Mutating a minibinder against vaccinia virus p28

The target was a truncated p28 protein from vaccinia virus, possibly a single domain of it.

Target sequence: MEFDPAKINTSSIDHVTILQYIDEPNDIRLTVCIIRNINNITYYINITKINTHLANQFRAWKKRIAGRDYMTNLSRDTGIQQSKLTETIRNCQKNRNIYGLYIHYNLVINVVIDWITDVIVQSILRGLVNWYIANNTYTPNTPNNTTTISELDIIKILDKYEDVYRVSKEKECGICYEVVYSKR

Starting binder, 92 residues in three helices: GYEPLIRQVRRHRAAFIDMAEFLIQRARDEEIRRSLRRRLVRVVGALDLLLSAARRGASEARVTELFEAFERVNAEGLEEARALVRRKARES

Co-folded model of the target and the binder:
Amino acid sequence: MEFDPAKINTSSIDHVTILQYIDEPNDIRLTVCIIRNINNITYYINITKINTHLANQFRAWKKRIAGRDYMTNLSRDTGIQQSKLTETIRNCQKNRNIYGLYIHYNLVINVVIDWITDVIVQSILRGLVNWYIANNTYTPNTPNNTTTISELDIIKILDKYEDVYRVSKEKECGICYEVVYSKR
Amino acid sequence: GYEPLIRQVRRHRAAFIDMAEFLIQRARDEEIRRSLRRRLVRVVGALDLLLSAARRGASEARVTELFEAFERVNAEGLEEARALVRRKARES
Repeated sequence: MEFDPAKINTSSIDHVTILQYIDEPNDIRLTVCIIRNINNITYYINITKINTHLANQFRAWKKRIAGRDYMTNLSRDTGIQQSKLTETIRNCQKNRNIYGLYIHYNLVINVVIDWITDVIVQSILRGLVNWYIANNTYTPNTPNNTTTISELDIIKILDKYEDVYRVSKEKECGICYEVVYSKR
Repeated sequence: GYEPLIRQVRRHRAAFIDMAEFLIQRARDEEIRRSLRRRLVRVVGALDLLLSAARRGASEARVTELFEAFERVNAEGLEEARALVRRKARES
């Protein structure tokens, strides 16, 4: 099975983007509701709409030590308050199709997706999230008088970031992934 | 498990997103912005596949394969971005 962006149908209701992936030959249909949050420069995904049991599983997971630790670390790493890593839409009279628990996309890709037993649904969900980010890269809603930078400055930043990555990798890659696991 | 690798990859992912968003917001040229957005998706996608496999306790061979795929995507995307930006600099 190959993910095909041409099979994505996009619509919206209020501030919610609705992606429908429809692959008729393979009898595949997946609907994903996404909120783009301008203030936190991030995306939230409705897990209730994907599978009605996922919201309860997530709530239970959050109460366990591993879930609490994960939420604390994610909050620290993103700078987003822990209570703002989730959002619930309810009691909307216009369209019940967007109701449910929305959670930060990191939680979807790194935690909740492992609870989905259908590997085709997993693959399509990853494809939809990656496609959405590519076509909706977050840009702050600021006046168009933001200072721009030159092409030469862009190259300097690209190069500086790569240098930082290589130095960081060498320090922790005296712990290269292969070396770390060969010690087992 | 893969806890050291997971921490390293999460830190790198956050830093990469910050750098990419900074450039995308401030780049003057539309083609450069589009290229940086595509790179952001490809690199983050590769890192997310790696993180997912590491967190699930996938085999060392699978985790190695995904790590190498990420490094290839990162290096190729960097060279593509450099070439485009240099070309645009000469044209301006």

The site centered on a helical stretch of the target, where I154, I157, L158, Y161 and Y165 offered aliphatic and aromatic surface among the charged D159, E162, K169 and E172. The binder also reached the target's loop at T148 and I149 and a region around its R126. Every structure here was computed and every outcome inferred from those models, with nothing measured.

Each mutant was made from, and compared with, the working design, meaning the best binder so far. All mutations were in the binder.

1. L5Y/A15M/L49Y left predicted binding about the same. Position 5, previously without a stable partner, now lay against the target's I175, C176 and V179. M15 and Y49 turned glancing contacts with target Y161 and R126, respectively, into packing. The added contact brought no clear advantage, and the starting binder remained the working design.

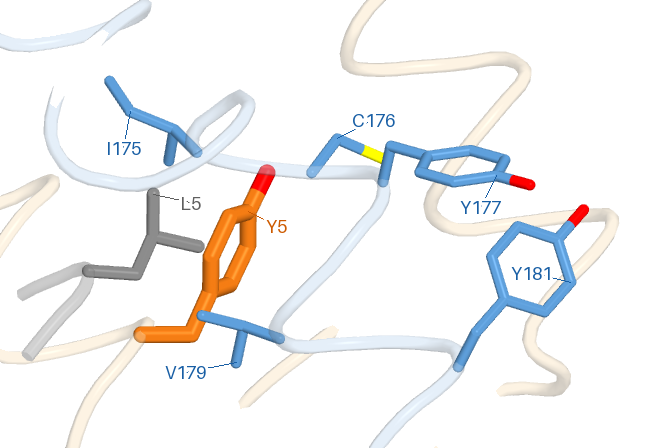
L5Y near target I175, C176 and V179, with the old side chain gray, the new one orange and target residues blue. Each close-up shows one of several predicted models, with close polar atoms joined by dashes; some don't hold up in repeat predictions, and the text doesn't count them.

2. L23Y/S52D gave a large predicted loss and was discarded. Binder L23 had nestled among the target's I154, I157 and L158, while S52 had hydrogen-bonded to target R126. The mutant could not be placed reliably, so its contacts were unknown. A bulky tyrosine with a polar tip may have fitted the aliphatic patch poorly, but S52D could also have contributed.

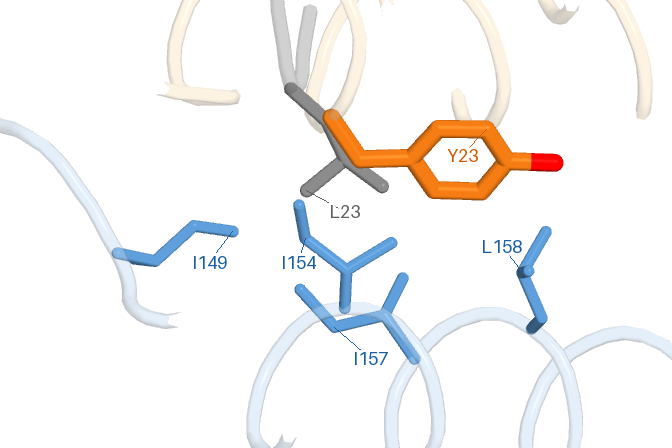
L23Y beside target I149, I154, I157 and L158.

3. R56N/N74Y was predicted to destabilize the complex and was dropped. Binder R56 had formed a salt bridge with target D114, though close to the like-charged R126, and binder N74 had hydrogen-bonded to target E162. Losing either polar link might have mattered, but the mutant's placement was too uncertain to tell.

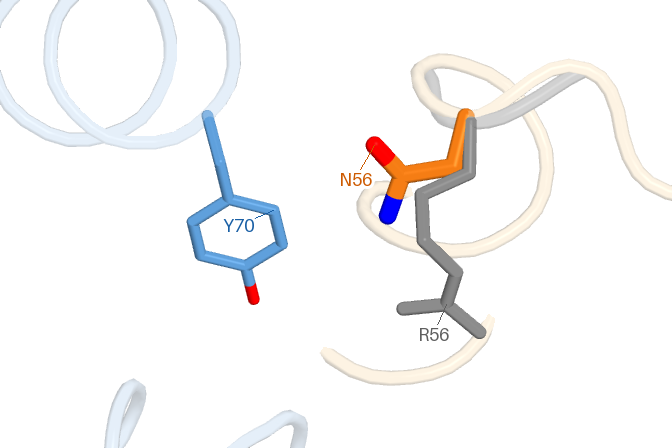
R56N near target Y70, with the old binder overlaid on the new pose.

4. R11N/E60Y/F70L was predicted to be roughly neutral. Position 11 exchanged a salt bridge with target E172 for a hydrogen bond to target Y70. Where E60 had only brushed target R184, Y60 hydrogen-bonded to the backbone of target V179 and V180. Binder position 70 lost its packing against target Y165, and the binder shifted. Gains and losses may have cancelled, and the mutations were not kept.

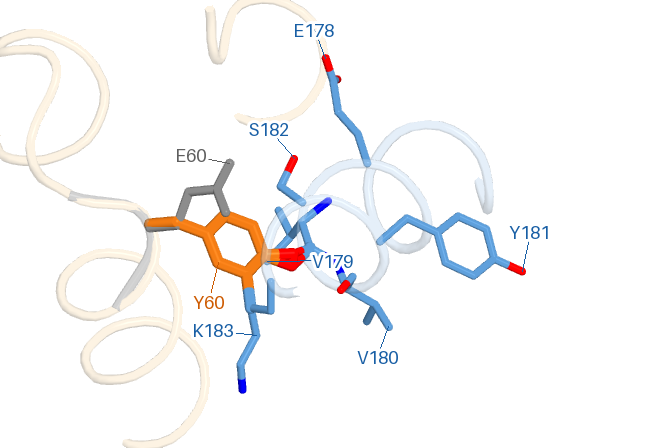
E60Y near target V179, V180, S182 and K183, with the old binder overlaid on the new pose.

5. With R28K/E60L, predicted binding hardly moved. K28 rested on target T148 as arginine had, consistent with a swap between long, positive side chains. L60 packed against target S182 in place of glutamate's marginal contact with R184. The working design stayed as it was.

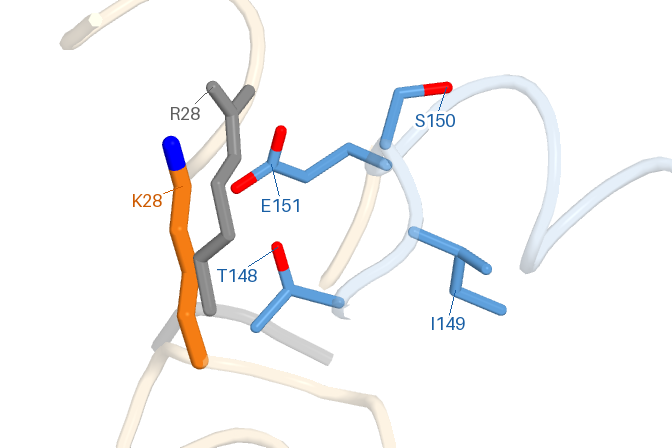
R28K beside target T148, I149, S150 and E151.

6. E21N/R28A/F67Y produced no clear predicted change. E21 had grazed target T137, whereas N21 hydrogen-bonded to the target's A134 backbone and packed against its P140. A28 still touched target T148, and Y67 turned faint contacts into a hydrogen bond with target Y165 and packing against K169. The binder moved, separating its V41 from target N130. None of these mutations was carried forward from this mutant.

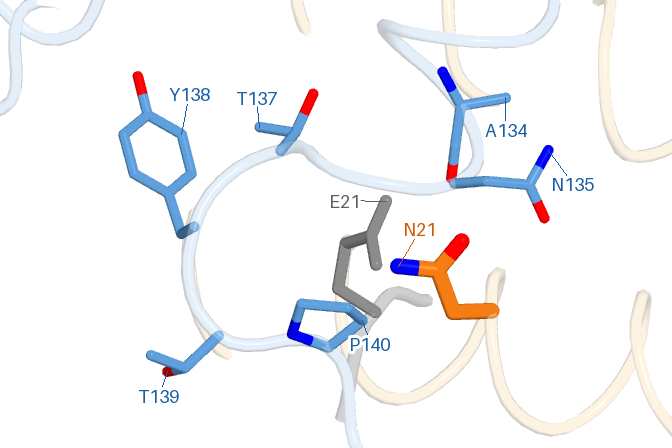
E21N beside target A134, T137, Y138 and P140.

7. R10P/M19Q was predicted neither to improve nor to impair binding, and was set aside. Position 10 had no lasting target contact before or after, and Q19 lay against target Y161 as methionine had, although the binder shifted. Proline usually strains a helix, and the contacts did not explain why it was tolerated here.

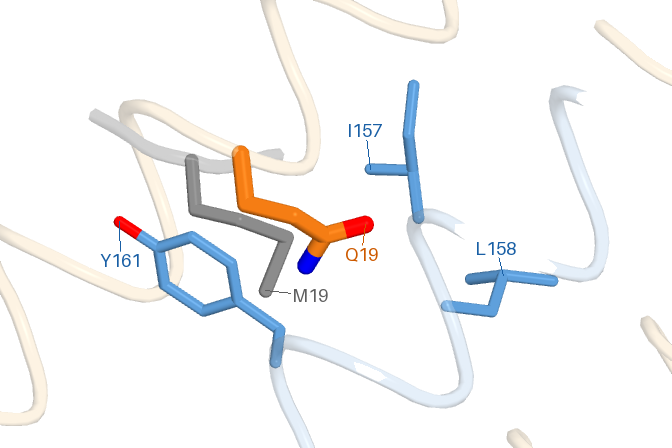
M19Q beside target I157, L158 and Y161.

8. For E21Q/L51T, the prediction was essentially unchanged. The neutral Q21 settled against target T137, which glutamate had only skimmed. Position 51 stayed at the fringe of target N110 with either side chain, perhaps too peripheral to matter. The working design was retained.

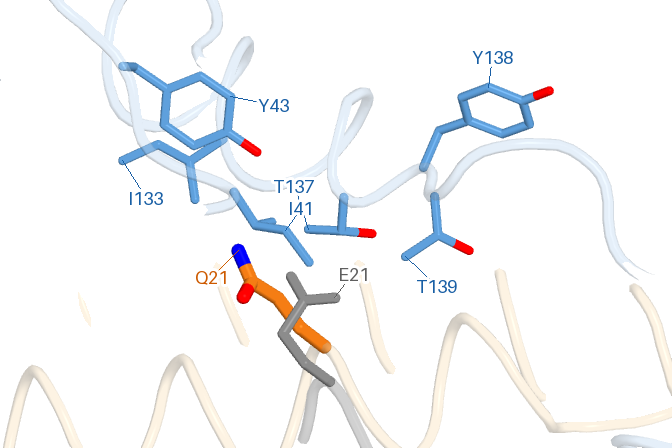
E21Q near target I133, T137, Y138 and T139.

9. R11H/E60L brought neither a predicted gain nor a loss, and was not adopted. H11 gave up the salt bridge to target E172 without finding another partner. As the binder shifted, position 60 went from brushing target R184 to packing against its V179, S182 and K183. As in mutant 4, the salt bridge seemed either dispensable or offset by new packing.

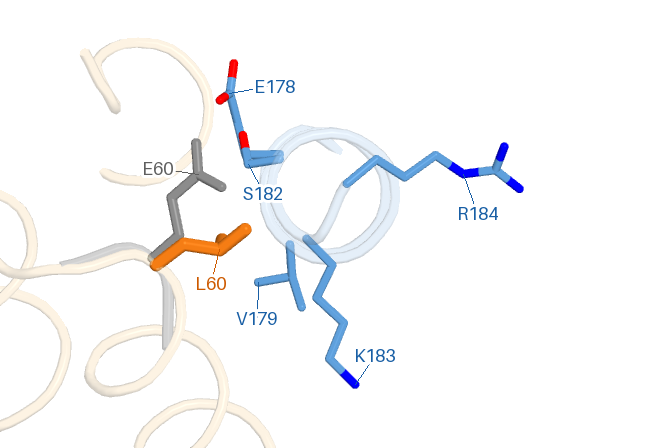
E60L near target V179, S182 and K183, with the old binder overlaid on the new pose.

10. L23W/R55F was predicted to impair binding and was rejected. It replaced the leucine seated against target I154, I157 and L158, along with an arginine that had touched target N110 and formed a salt bridge with D114. No dependable arrangement of the complex emerged. Together with mutant 2, this suggested that aromatic rings were too large for position 23, although neither was tested alone.

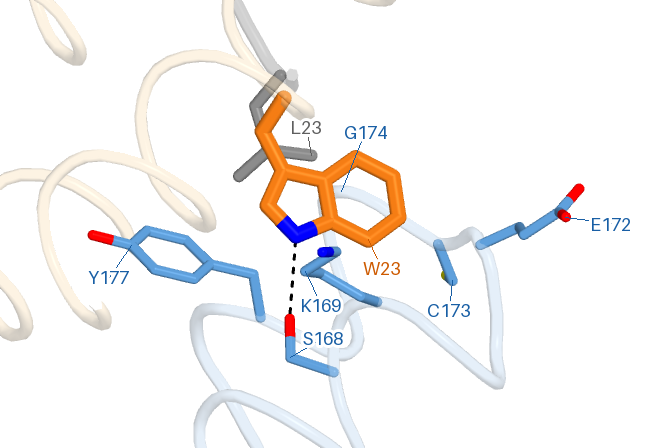
L23W with target K169, E172 and Y177, the old binder overlaid on the new pose.

11. Q25E/R39W gave a slight predicted gain and became the working design. Position 25 lost its faint contacts with target T139 and T146. R39 had scarcely reached target L158, but W39 packed against both L158 and Y161, a surface plausibly better suited to a broad ring than to a charge. In the shifted complex, binder M19 met target I157, binder L78 met target L158, and binder N74 hydrogen-bonded to target Y161. The share due to each mutation was unresolved.

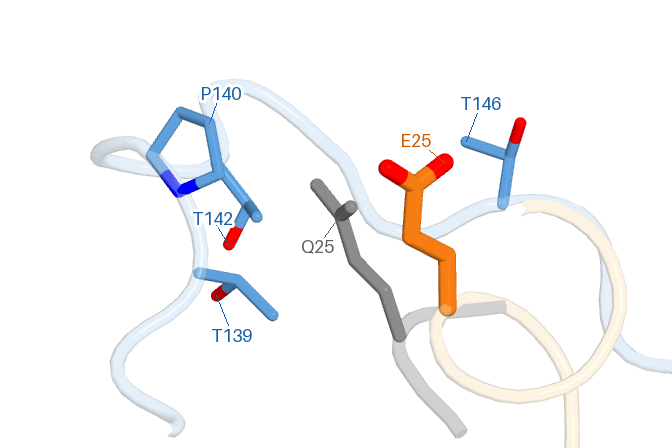
Q25E near target T139, P140, T142 and T146.

12. R28P/V85A was predicted to stabilize the complex slightly, and both mutations joined the working design. In the binder's loop, R28 had hydrogen-bonded to target T148, while P28 instead lay against target E151 and I154. V85 had covered those same two residues and I155, but the smaller A85 touched only I155. The changes may therefore have been complementary, with alanine leaving room for a proline that also stiffened the loop. The binder shifted too, bringing its E21 against target Y138.

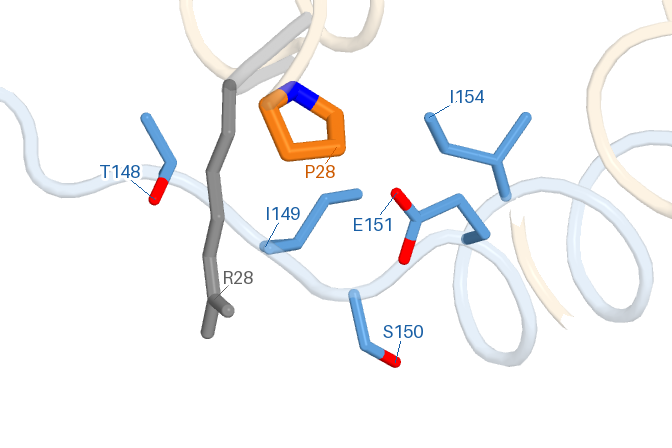
R28P near target T148, E151 and I154, with the old binder overlaid on the new pose.

13. N74D/A89L led to a slight predicted loss and was not kept. D74 preserved the hydrogen bond and packing with target Y161 and added a salt bridge to target K169. L89 reached target E151 as well as L152, which alanine already touched. These local contacts did not explain the loss. It may have arisen elsewhere, since the binder moved and its Q8 and R11 both parted from target E172.

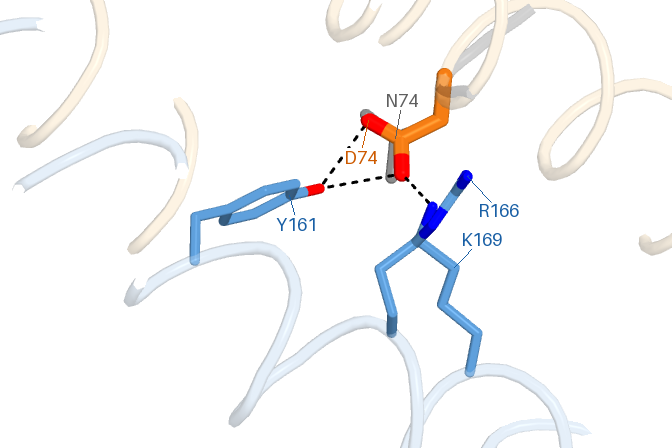
N74D near target Y161, R166 and K169, with the old binder overlaid on the new pose.

14. R26K/A89R came out about level in predicted binding, leaving the working design unchanged. K26 lost arginine's packing against target T146 and T148 but hydrogen-bonded to the backbone of T147. It kept both the packing and the main-chain hydrogen bond with target I149, and such a bond needs no particular side chain. R89 touched target L152 just as alanine had.

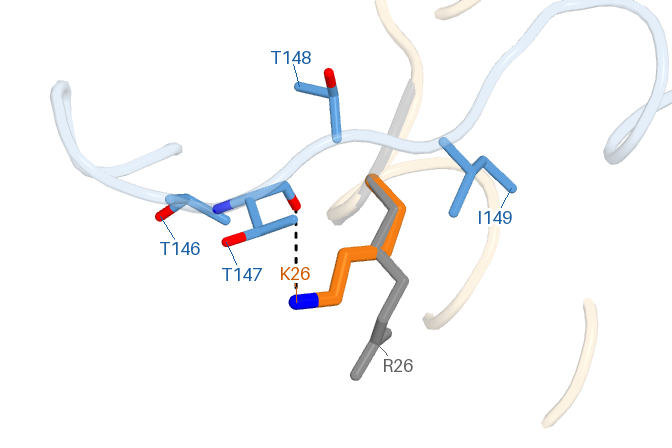
R26K beside target T146 through I149, with the old binder overlaid on the new pose.

15. R26K/R38E made little predicted difference and was passed over. K26 again traded packing on target T146 and T148 for a hydrogen bond with T147 while holding on to I149. Position 38 had no persistent target partner with either charge, which may explain why the reversal was tolerated.

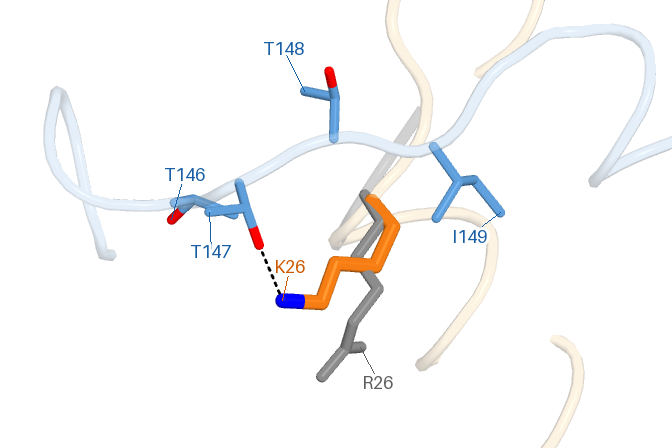
R26K with target T146, T147, T148 and I149, the old binder overlaid on the new pose.

16. E21N/E80R/A89L yielded a large predicted gain and became the working design. E21 had rested against target Y138, whereas N21 hydrogen-bonded to that residue's backbone and packed against target P140. Its short, neutral amide may have suited this loop better than a carboxylate. L89 added target E151 to the existing L152 contact, position 80 had no regular partner before or after, and the binder shifted. No single mutation could be credited: E21N had appeared in a neutral mutant and A89L in a slightly unfavorable one, so the combination or the surrounding sequence probably mattered.

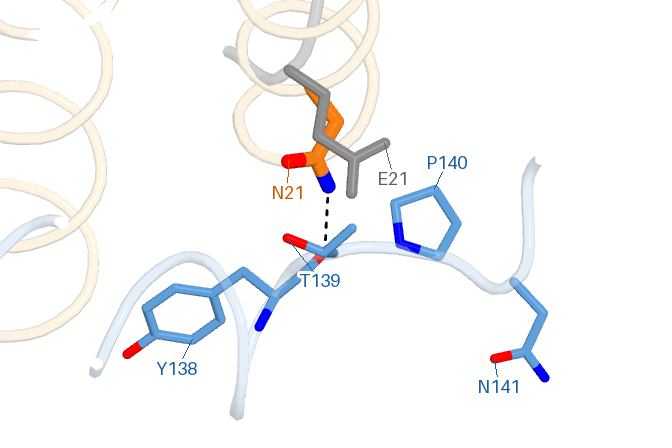
E21N beside target Y138, T139, P140 and N141.

The best design overall was mutant 16, which carried E21N/Q25E/R28P/R39W/E80R/V85A/A89L and showed a large predicted gain over the starting binder.

Final sequence: GYEPLIRQVRRHRAAFIDMANFLIERAPDEEIRRSLRRWLVRVVGALDLLLSAARRGASEARVTELFEAFERVNAEGLERARALARRKLRES

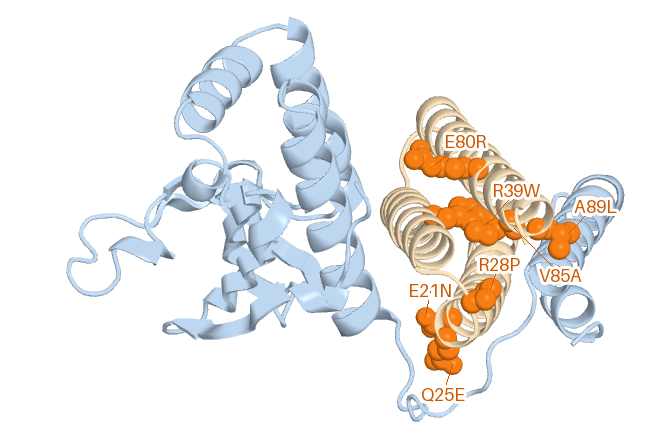
The whole final complex, with the target pale blue, the binder pale orange and side chains that differ from the start as orange spheres.

For this target, the predictions favored closely fitted hydrophobic cover over its I154, I157, L158 and Y161. The binder supplied this through leucine at 23, aromatic rings at 16, 22 and 39, and M19 and L78. Proline at 28, a small residue at 85 and leucine at 89 covered the adjoining target surface from E151 to I155, although each arrived alongside other mutations.

Around that core, the models favored matched polar groups. Binder H12 and N74 hydrogen-bonded to target Y161, the acidic E71 paired with target K169, and the basic R82 paired with target D159 and E162. The target's loop was held through its backbone, by a short amide at binder position 21 and by the main chain at position 26, where arginine or lysine served.

The predictions argued against large aromatics at binder position 23 and, more tentatively, against replacing N74 or disturbing the polar residues at 52, 55 and 56, with all of this evidence coming from paired mutations. Extra packing from positions 5 and 60 onto the target's C-terminal stretch brought no clear predicted benefit, so a new contact alone was a poor reason to keep a mutation.